A binder for this site on a probable GntR-family transcriptional regulator from Alphaproteobacteria had to meet two kinds of chemistry at once. The target's helices exposed leucines among aspartates and glutamates, so covering the greasy side chains risked cutting their charged neighbors off from water.

The target sequence was: MTLSNRSTIVAPIEVATFPKYVEALDIAQRMNTRLAAALRTEADLKIIAKRLKSFEAAVRTGNHLAMSEANKEFHMAIAHAGKNQYLASFYEKLLSQGQRMLHLHFEYLERTHEGYLLTDEHTLMLDAIRDKNVDLADELAHAHTRQFQDNFINFMRENYTTDVALGPLRAAE

The starting design, an 80-residue minibinder, was: MSEEEFRKLSRTDQIIIRFIRMAVRLALAAFVEDYGVLVRLSPEARDLLIRYLEEELPSASPRRRRVIRRAIRRLRRRRR

Predicted starting complex, target first:
């Protein structure tokens, strides 16, 4: 069997590093989201809400590049509300590195016609931050990472197992 | 009646319930393993969420039904 797409070649590398990536993403996401809930200003909330609206608009278009960029901007608005430039920079690096994996996540949700539910999840995260509920915001960020993990693994299992002739996957360990 | 009960819950409980119901609609089995969110529910919110989930079982797909049953099982264990 020949490879069906050049993106499939890149996918094996992403699968091998995925567990470590998710560990780092979870830490960065939780820390920045906790800080945002603790330290956000009203001006910060306006920016986060604006980015949420942009994400909602991007979801309606179904354009994966637009959705990926709007998602990053939403999470970075949260990180900036957390007021720690070093933690925000670490998080941005991880979000940028994971955009290909995020495109696959959106593709999976598009197939199920439930992509609009991602905006509901982001809204709930904003609600927790608005309320200054540090512990809830942290736990929602963790749950958000687990949702991403589950969807990515399911997508890879359903769409790439026959096109990627690899030995045991590191993610499966 | 369920709506009235929901409105009486704390805002934290409301957010958690909405989040769990969204995750169930997406059939995310791995999410149910996250005890941190479920631990934060008051007993009243936990009972209401169980009733919401039970109401969804008859119309749920096989995959979603499996996730719902798992969520209910975990919610009931925390009541002890």
């Amino acid at each position: 069997m020949t490879l069906s797409n050049r993106s499939t070649i890149v996918a094996p590398i992403e699968v091998a590093t995925f567990p470590k990536y998710v560990e780092a993403l979870d830490i960065a996401q939780r820390m920045n989201t906790r800080l945002a809930a603790a330290l956000r200003t009203e001006a910060d909330l306006k920016i986060i809400a604006k980015r949420l609206k942009s994400f909602e608009a991007a979801v309606r278009t179904g354009n994966h590049l637009a959705m990926s960029e709007a998602n990053k901007e939403f999470h970075m608005a949260i990180a900036h509300a957390g007021k720690n430039q070093y933690l925000a920079s670490f998080y941005e690096k991880l979000l940028s590195q994971g955009q290909r994996m995020l495109h696959l996540h959106f593709e999976y949700l598009e197939r199920t016609h439930e992509g609009y539910l991602l905006t509901d999840e982001h809204t709930l995260m904003l609600d927790a931050i608005r309320d200054k509920n540090v512990d809830l915001a942290d736990e929602l960020a963790h749950a958000h990472t687990r949702q991403f993990q589950d969807n990515f693994i399911n997508f890879m299992r359903e769409n790439y197992t026959t096109d990627v002739a690899l030995g045991p996957l590191r993610a499966a360990e | 009646m369920s709506e009235e009960e929901f409105r009486k819950l704390s805002r934290t409980d409301q957010i958690i319930i909405r989040f769990i119901r969204m995750a169930v609609r997406l059939a995310l089995a791995a999410f149910v393993e996250d005890y941190g969110v479920l631990v934060r529910l008051s007993p009243e919110a936990r009972d209401l969420l169980i009733r919401y989930l039970e109401e969804e079982l008859p119309s749920a797909s096989p995959r979603r039904r499996r996730v719902i049953r798992r969520a209910i099982r975990r919610l009931r264990r925390r009541r002890r």

All structures and effects described here were computed by a predictive model, not measured. Each round altered the template, meaning the best design so far. Residues numbered up to 80 below belong to the binder, and those above 100 to the target.

The first round changed methionine 22 to isoleucine in the binder's second helix, where Met22 rested against the target's Leu117 and Glu121. The variant was predicted to bind more tightly and became the template. Ile22 kept both contacts and added Asp120, while the binder's Arg25 reached Leu117. A branched, less flexible side chain may have fitted this patch more snugly.

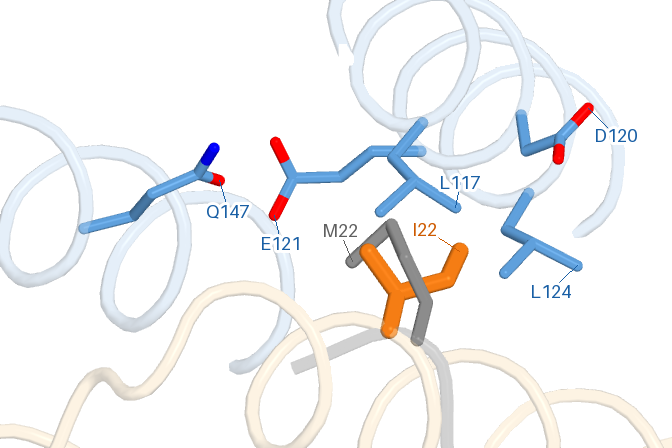
Methionine 22 to isoleucine near Leu117, Asp120 and Glu121, with the old side chain gray, the new one orange and target residues blue. Dashes in these pictures mark polar contacts in a single prediction; only those that persist from model to model count as bonds in the text.

Round two changed arginine 11 to leucine. Arg11, on the same helix, formed salt bridges with the target's Asp127 and Asp131, although it also lay near the positive Arg130. The predicted loss was large, and the template stayed. The variant could not be placed reliably on the target, probably because leucine offered those acids no charged partner.

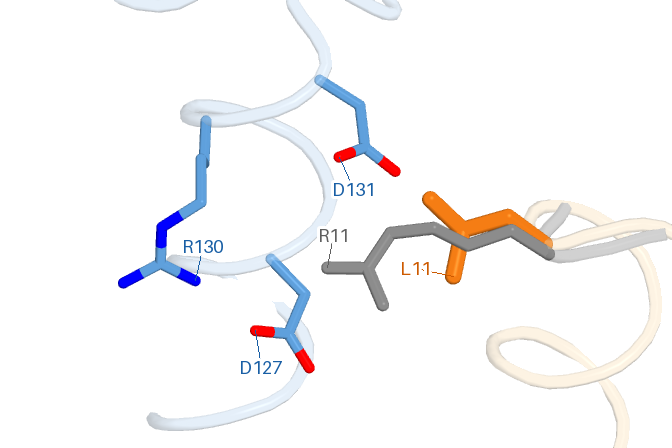
Arginine 11 to leucine, overlaid on the earlier pose beside target Asp127, Arg130 and Asp131.

Round three paired isoleucine 22 to aspartate with leucine 28 to arginine. Ile22 touched Leu117, Asp120 and Glu121, and Leu28, in a loop, lay against Gln147 and Asp150. The pair was expected to hurt badly and was dropped. No dependable binding arrangement emerged. Repulsion between Asp22 and the neighboring target acids was a plausible cause, though Arg28 could have contributed.

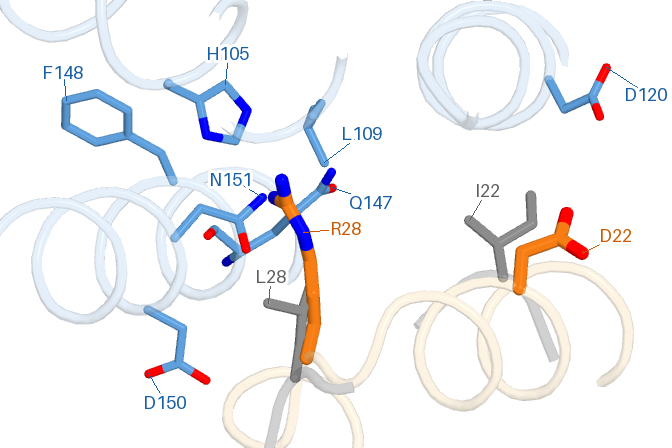
Isoleucine 22 to aspartate and leucine 28 to arginine, overlaid on the earlier pose near target Asp120, Gln147 and Asp150.

Round four combined arginine 11 to asparagine, leucine 26 to glutamine and tyrosine 35 to glutamine. Arg11 held its salt bridges, Leu26 in helix two touched Glu114 and Leu117, and Tyr35 in helix four touched Ala143. This was a far poorer predicted binder and was set aside. Its placement was uncertain. Losing Arg11 again may have been enough, leaving the glutamines' effects unknown.

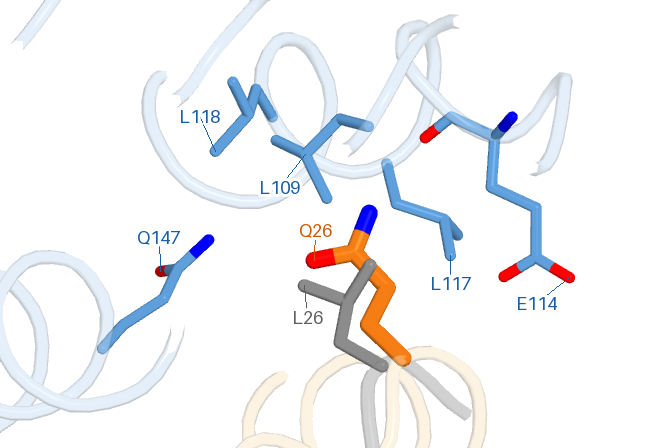
Leucine 26 to glutamine, overlaid on the earlier pose near target Glu114 and Leu117.

Round five changed alanine 29 to arginine and tyrosine 35 to isoleucine. The backbone of Ala29, in helix three, hydrogen-bonded to Asp150, while Tyr35 met Ala143. Together they were predicted to weaken binding greatly, and neither was kept. Without a trustworthy model of the complex, contacts could not explain why.

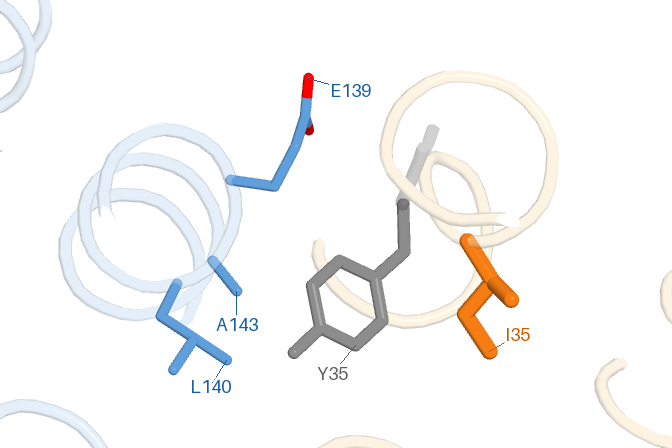
Tyrosine 35 to isoleucine, overlaid on the earlier pose near target Glu139, Leu140 and Ala143.

Round six brought alanine 23 to glycine and valine 37 to isoleucine. Ala23 in helix two had no lasting target contact, and Val37 in helix four leaned on Glu139. The result was a predicted gain, and both entered the template. Gly23 made no regular contact, Ile37 stayed on Glu139, and the binder's Phe31 gained Gln147. The larger isoleucine or a small shift in seating might have been responsible.

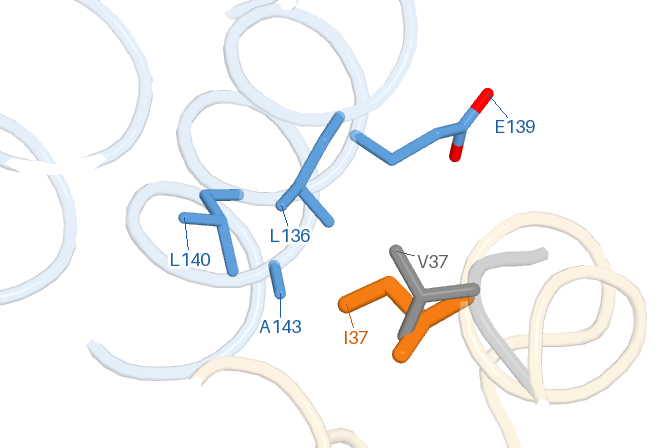
Valine 37 to isoleucine beside target Leu136, Glu139, Leu140 and Ala143.

Round seven changed leucine 28 to aspartate and phenylalanine 31 to tyrosine. Leu28 now touched Gln147 and Asn151, and Phe31 in helix three lay against Glu121, Ala143 and Gln147. Predicted to bind far more weakly, the variant was discarded. Its contacts could not be assigned with confidence. One possibility was that Asp28 brought negative charge too near the target's Asp150.

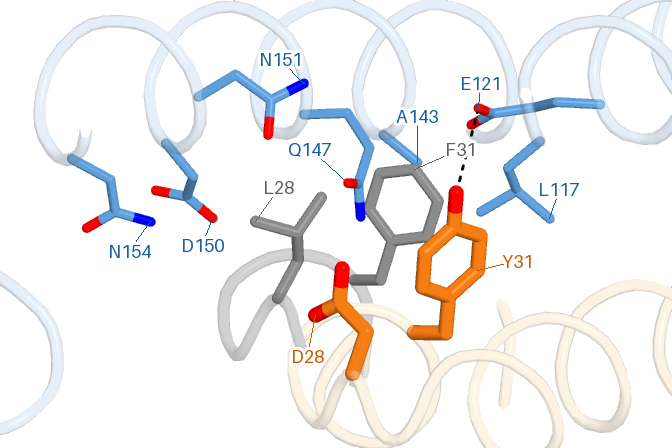
Phenylalanine 31 to tyrosine and leucine 28 to aspartate, with target Glu121, Gln147, Asp150 and Asn151.

Round eight combined arginine 21 to glycine, arginine 25 to glutamate and glycine 36 to proline. In helix two, Arg21 had no consistent target partner and Arg25 rested on Leu117; in helix four, Gly36 grazed Glu139. A large predicted loss left the template as it was. No reliable complex was obtained. Glycine and proline could have destabilized their helices, and the shift toward negative charge probably suited this acidic surface poorly.

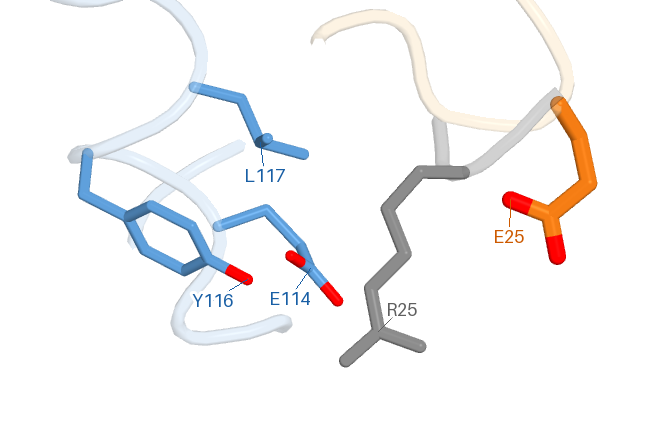
Arginine 25 to glutamate, overlaid on the earlier pose near target Glu114, Tyr116 and Leu117.

Round nine altered helix three with alanine 29 to proline, alanine 30 to serine and phenylalanine 31 to tyrosine. Ala29 by then lacked a stable contact, Ala30 touched Arg146, and Phe31 met Glu121, Ala143 and Gln147. The set was expected to help and was carried forward. Ser30 hydrogen-bonded to Gln147 and Asp150, and Tyr31 to Glu121; Pro29 had no regular partner, and Leu28 loosened from Gln147. The new hydroxyls plausibly satisfied polar target groups, though no substitution was isolated. Tyr31 was evidently acceptable here, which cast more suspicion on Asp28 in round seven.

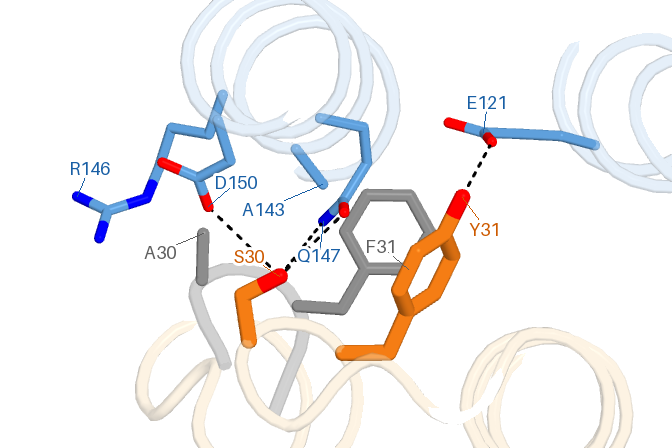
Phenylalanine 31 to tyrosine and alanine 30 to serine, with target Glu121, Gln147 and Asp150.

Round ten changed leucine 26 to serine and leucine 28 to asparagine. Leu26 lay against Glu114 and Leu117, while Leu28 only brushed Gln147 and Asn151. This better predicted binder became the template. Ser26 retained Leu117, and Asn28 brushed the same pair as before. The contacts did not explain the gain, although polar side chains may have suited these edges.

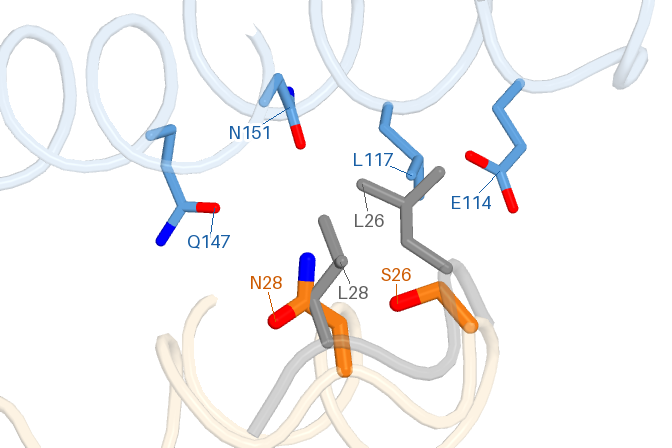
Leucine 26 to serine and leucine 28 to asparagine, with target Glu114, Leu117, Gln147 and Asn151.

Round eleven combined asparagine 28 to aspartate, arginine 40 to histidine and glutamate 44 to arginine. Asn28 skimmed Gln147 and Asn151, Arg40 in helix four touched Asp135 and formed a salt bridge with Glu139, and Glu44 in helix five had no regular target contact. The combination was predicted to weaken binding sharply and was dropped. Asp28 grazed only Asn151, His40 lost the salt bridge, and Arg44 found no partner. Either the acid at 28 or the missing bridge could have mattered.

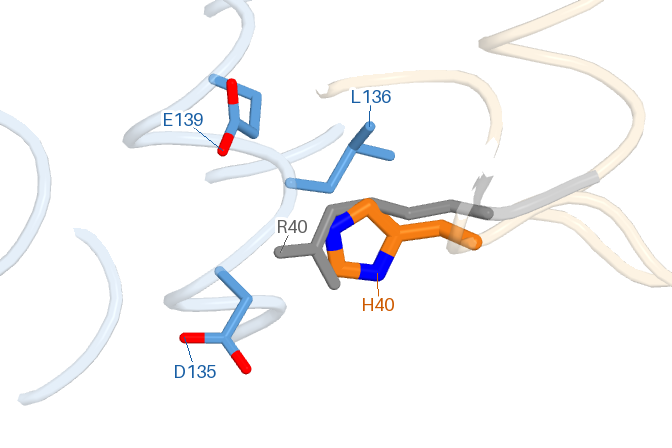
Arginine 40 to histidine beside target Asp135, Leu136 and Glu139.

Round twelve changed arginine 78 to leucine in the binder's tail, which made no lasting contact with the target. Predicted binding was essentially unchanged, so the template remained. Leu78 was equally uninvolved, presumably too distant to matter.

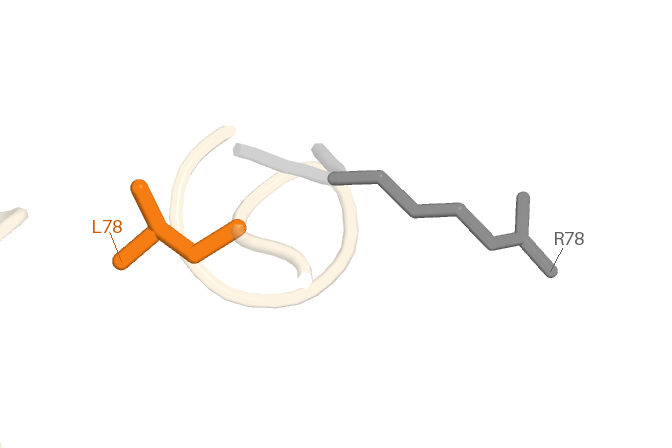
Arginine 78 to leucine, with no target residue near enough to draw.

Round thirteen paired arginine 40 to histidine with arginine 74 to isoleucine. Arg40 engaged Asp135 and Glu139, whereas Arg74 in helix six had no stable target partner. The prediction hardly moved, and neither was adopted. His40 only skimmed Asp135, Leu136 and Glu139, while Asn28 gained a hydrogen bond to Gln147. The salt bridge thus seemed dispensable or compensated, pointing toward Asp28, or possibly Arg44, in round eleven.

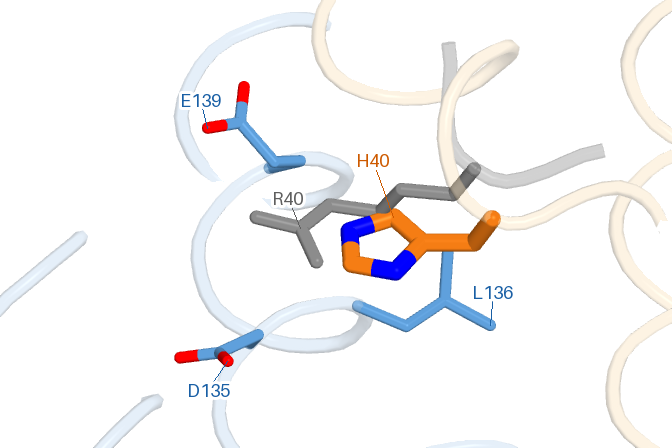
Arginine 40 to histidine, shown with target Asp135, Leu136 and Glu139.

Round fourteen changed isoleucine 22 to phenylalanine, where Ile22 sat against Leu117 and Asp120. The variant was predicted to bind more weakly, so isoleucine stayed. Phe22 kept both contacts and even added Leu124. Touching more residues did not ensure a better fit, and the ring was perhaps too bulky.

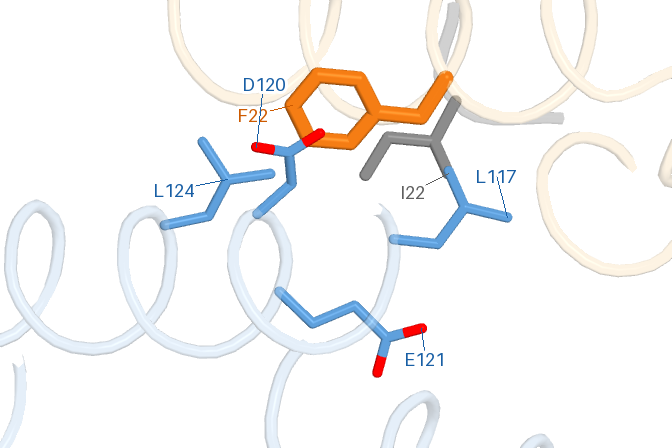
Isoleucine 22 to phenylalanine among target Leu117, Asp120, Glu121 and Leu124.

Round fifteen combined tyrosine 35 to glutamate, arginine 40 to histidine and arginine 74 to isoleucine. Of the three, only Arg40 then held steady contacts, with Asp135 and Glu139. The set was expected neither to help nor to hurt, and the template stood. Glu35 touched the like-charged Glu173, His40 made only glancing contacts, Ile74 had no regular partner, and Asn28 again bonded to Gln147. Position 35 apparently contributed little in this template.

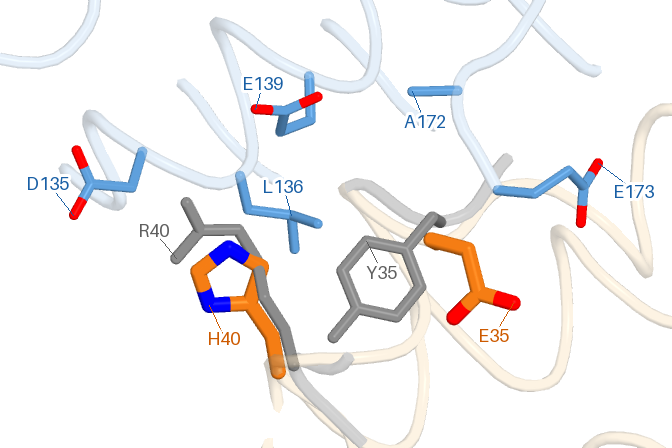
Arginine 40 to histidine and tyrosine 35 to glutamate, with target Asp135, Glu139 and Glu173.

The best design overall came from round ten and carried Ile22, Gly23, Ser26, Asn28, Pro29, Ser30, Tyr31 and Ile37. It had a confidently modelled interface and was predicted to bind far more tightly than the start.

Its sequence was: MSEEEFRKLSRTDQIIIRFIRIGVRSANPSYVEDYGILVRLSPEARDLLIRYLEEELPSASPRRRRVIRRAIRRLRRRRR

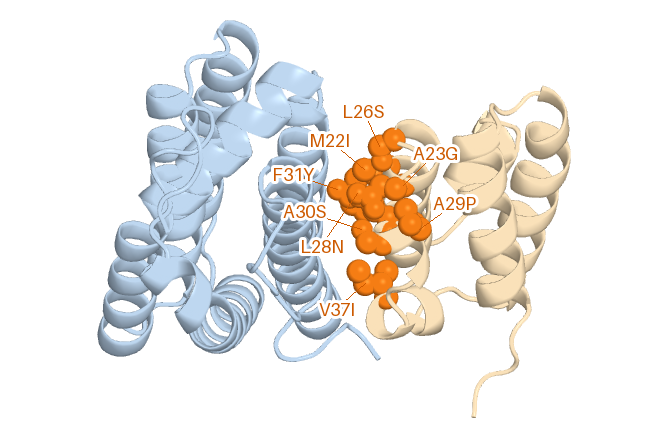
The final complex, with the target pale blue, the binder pale orange and side chains that differ from the start as orange spheres.

The predictions favored a binder whose second helix laid Ile15, Ile16, Phe19 and Ile22 across the target's Leu117, Leu124, Leu136 and Leu140, with Ile37 alongside. The first three were never varied, but at 22 isoleucine was preferred to both methionine and phenylalanine. Around this hydrophobic strip they favored polar partners: above all a positive Arg11 for Asp131, accompanied by the untested Arg18 at Asp127 and Thr12 at Asn133. Hydroxyls at 30 and 31, facing Gln147 and Glu121, and small neutral polar residues at 26 and 28 were favored as groups, while Arg40 appeared replaceable by histidine. The predictions argued against removing Arg11 or putting a bulky ring at 22 and, less certainly because those substitutions never came alone, against acids at 22, 25 or 28 on this already acidic surface.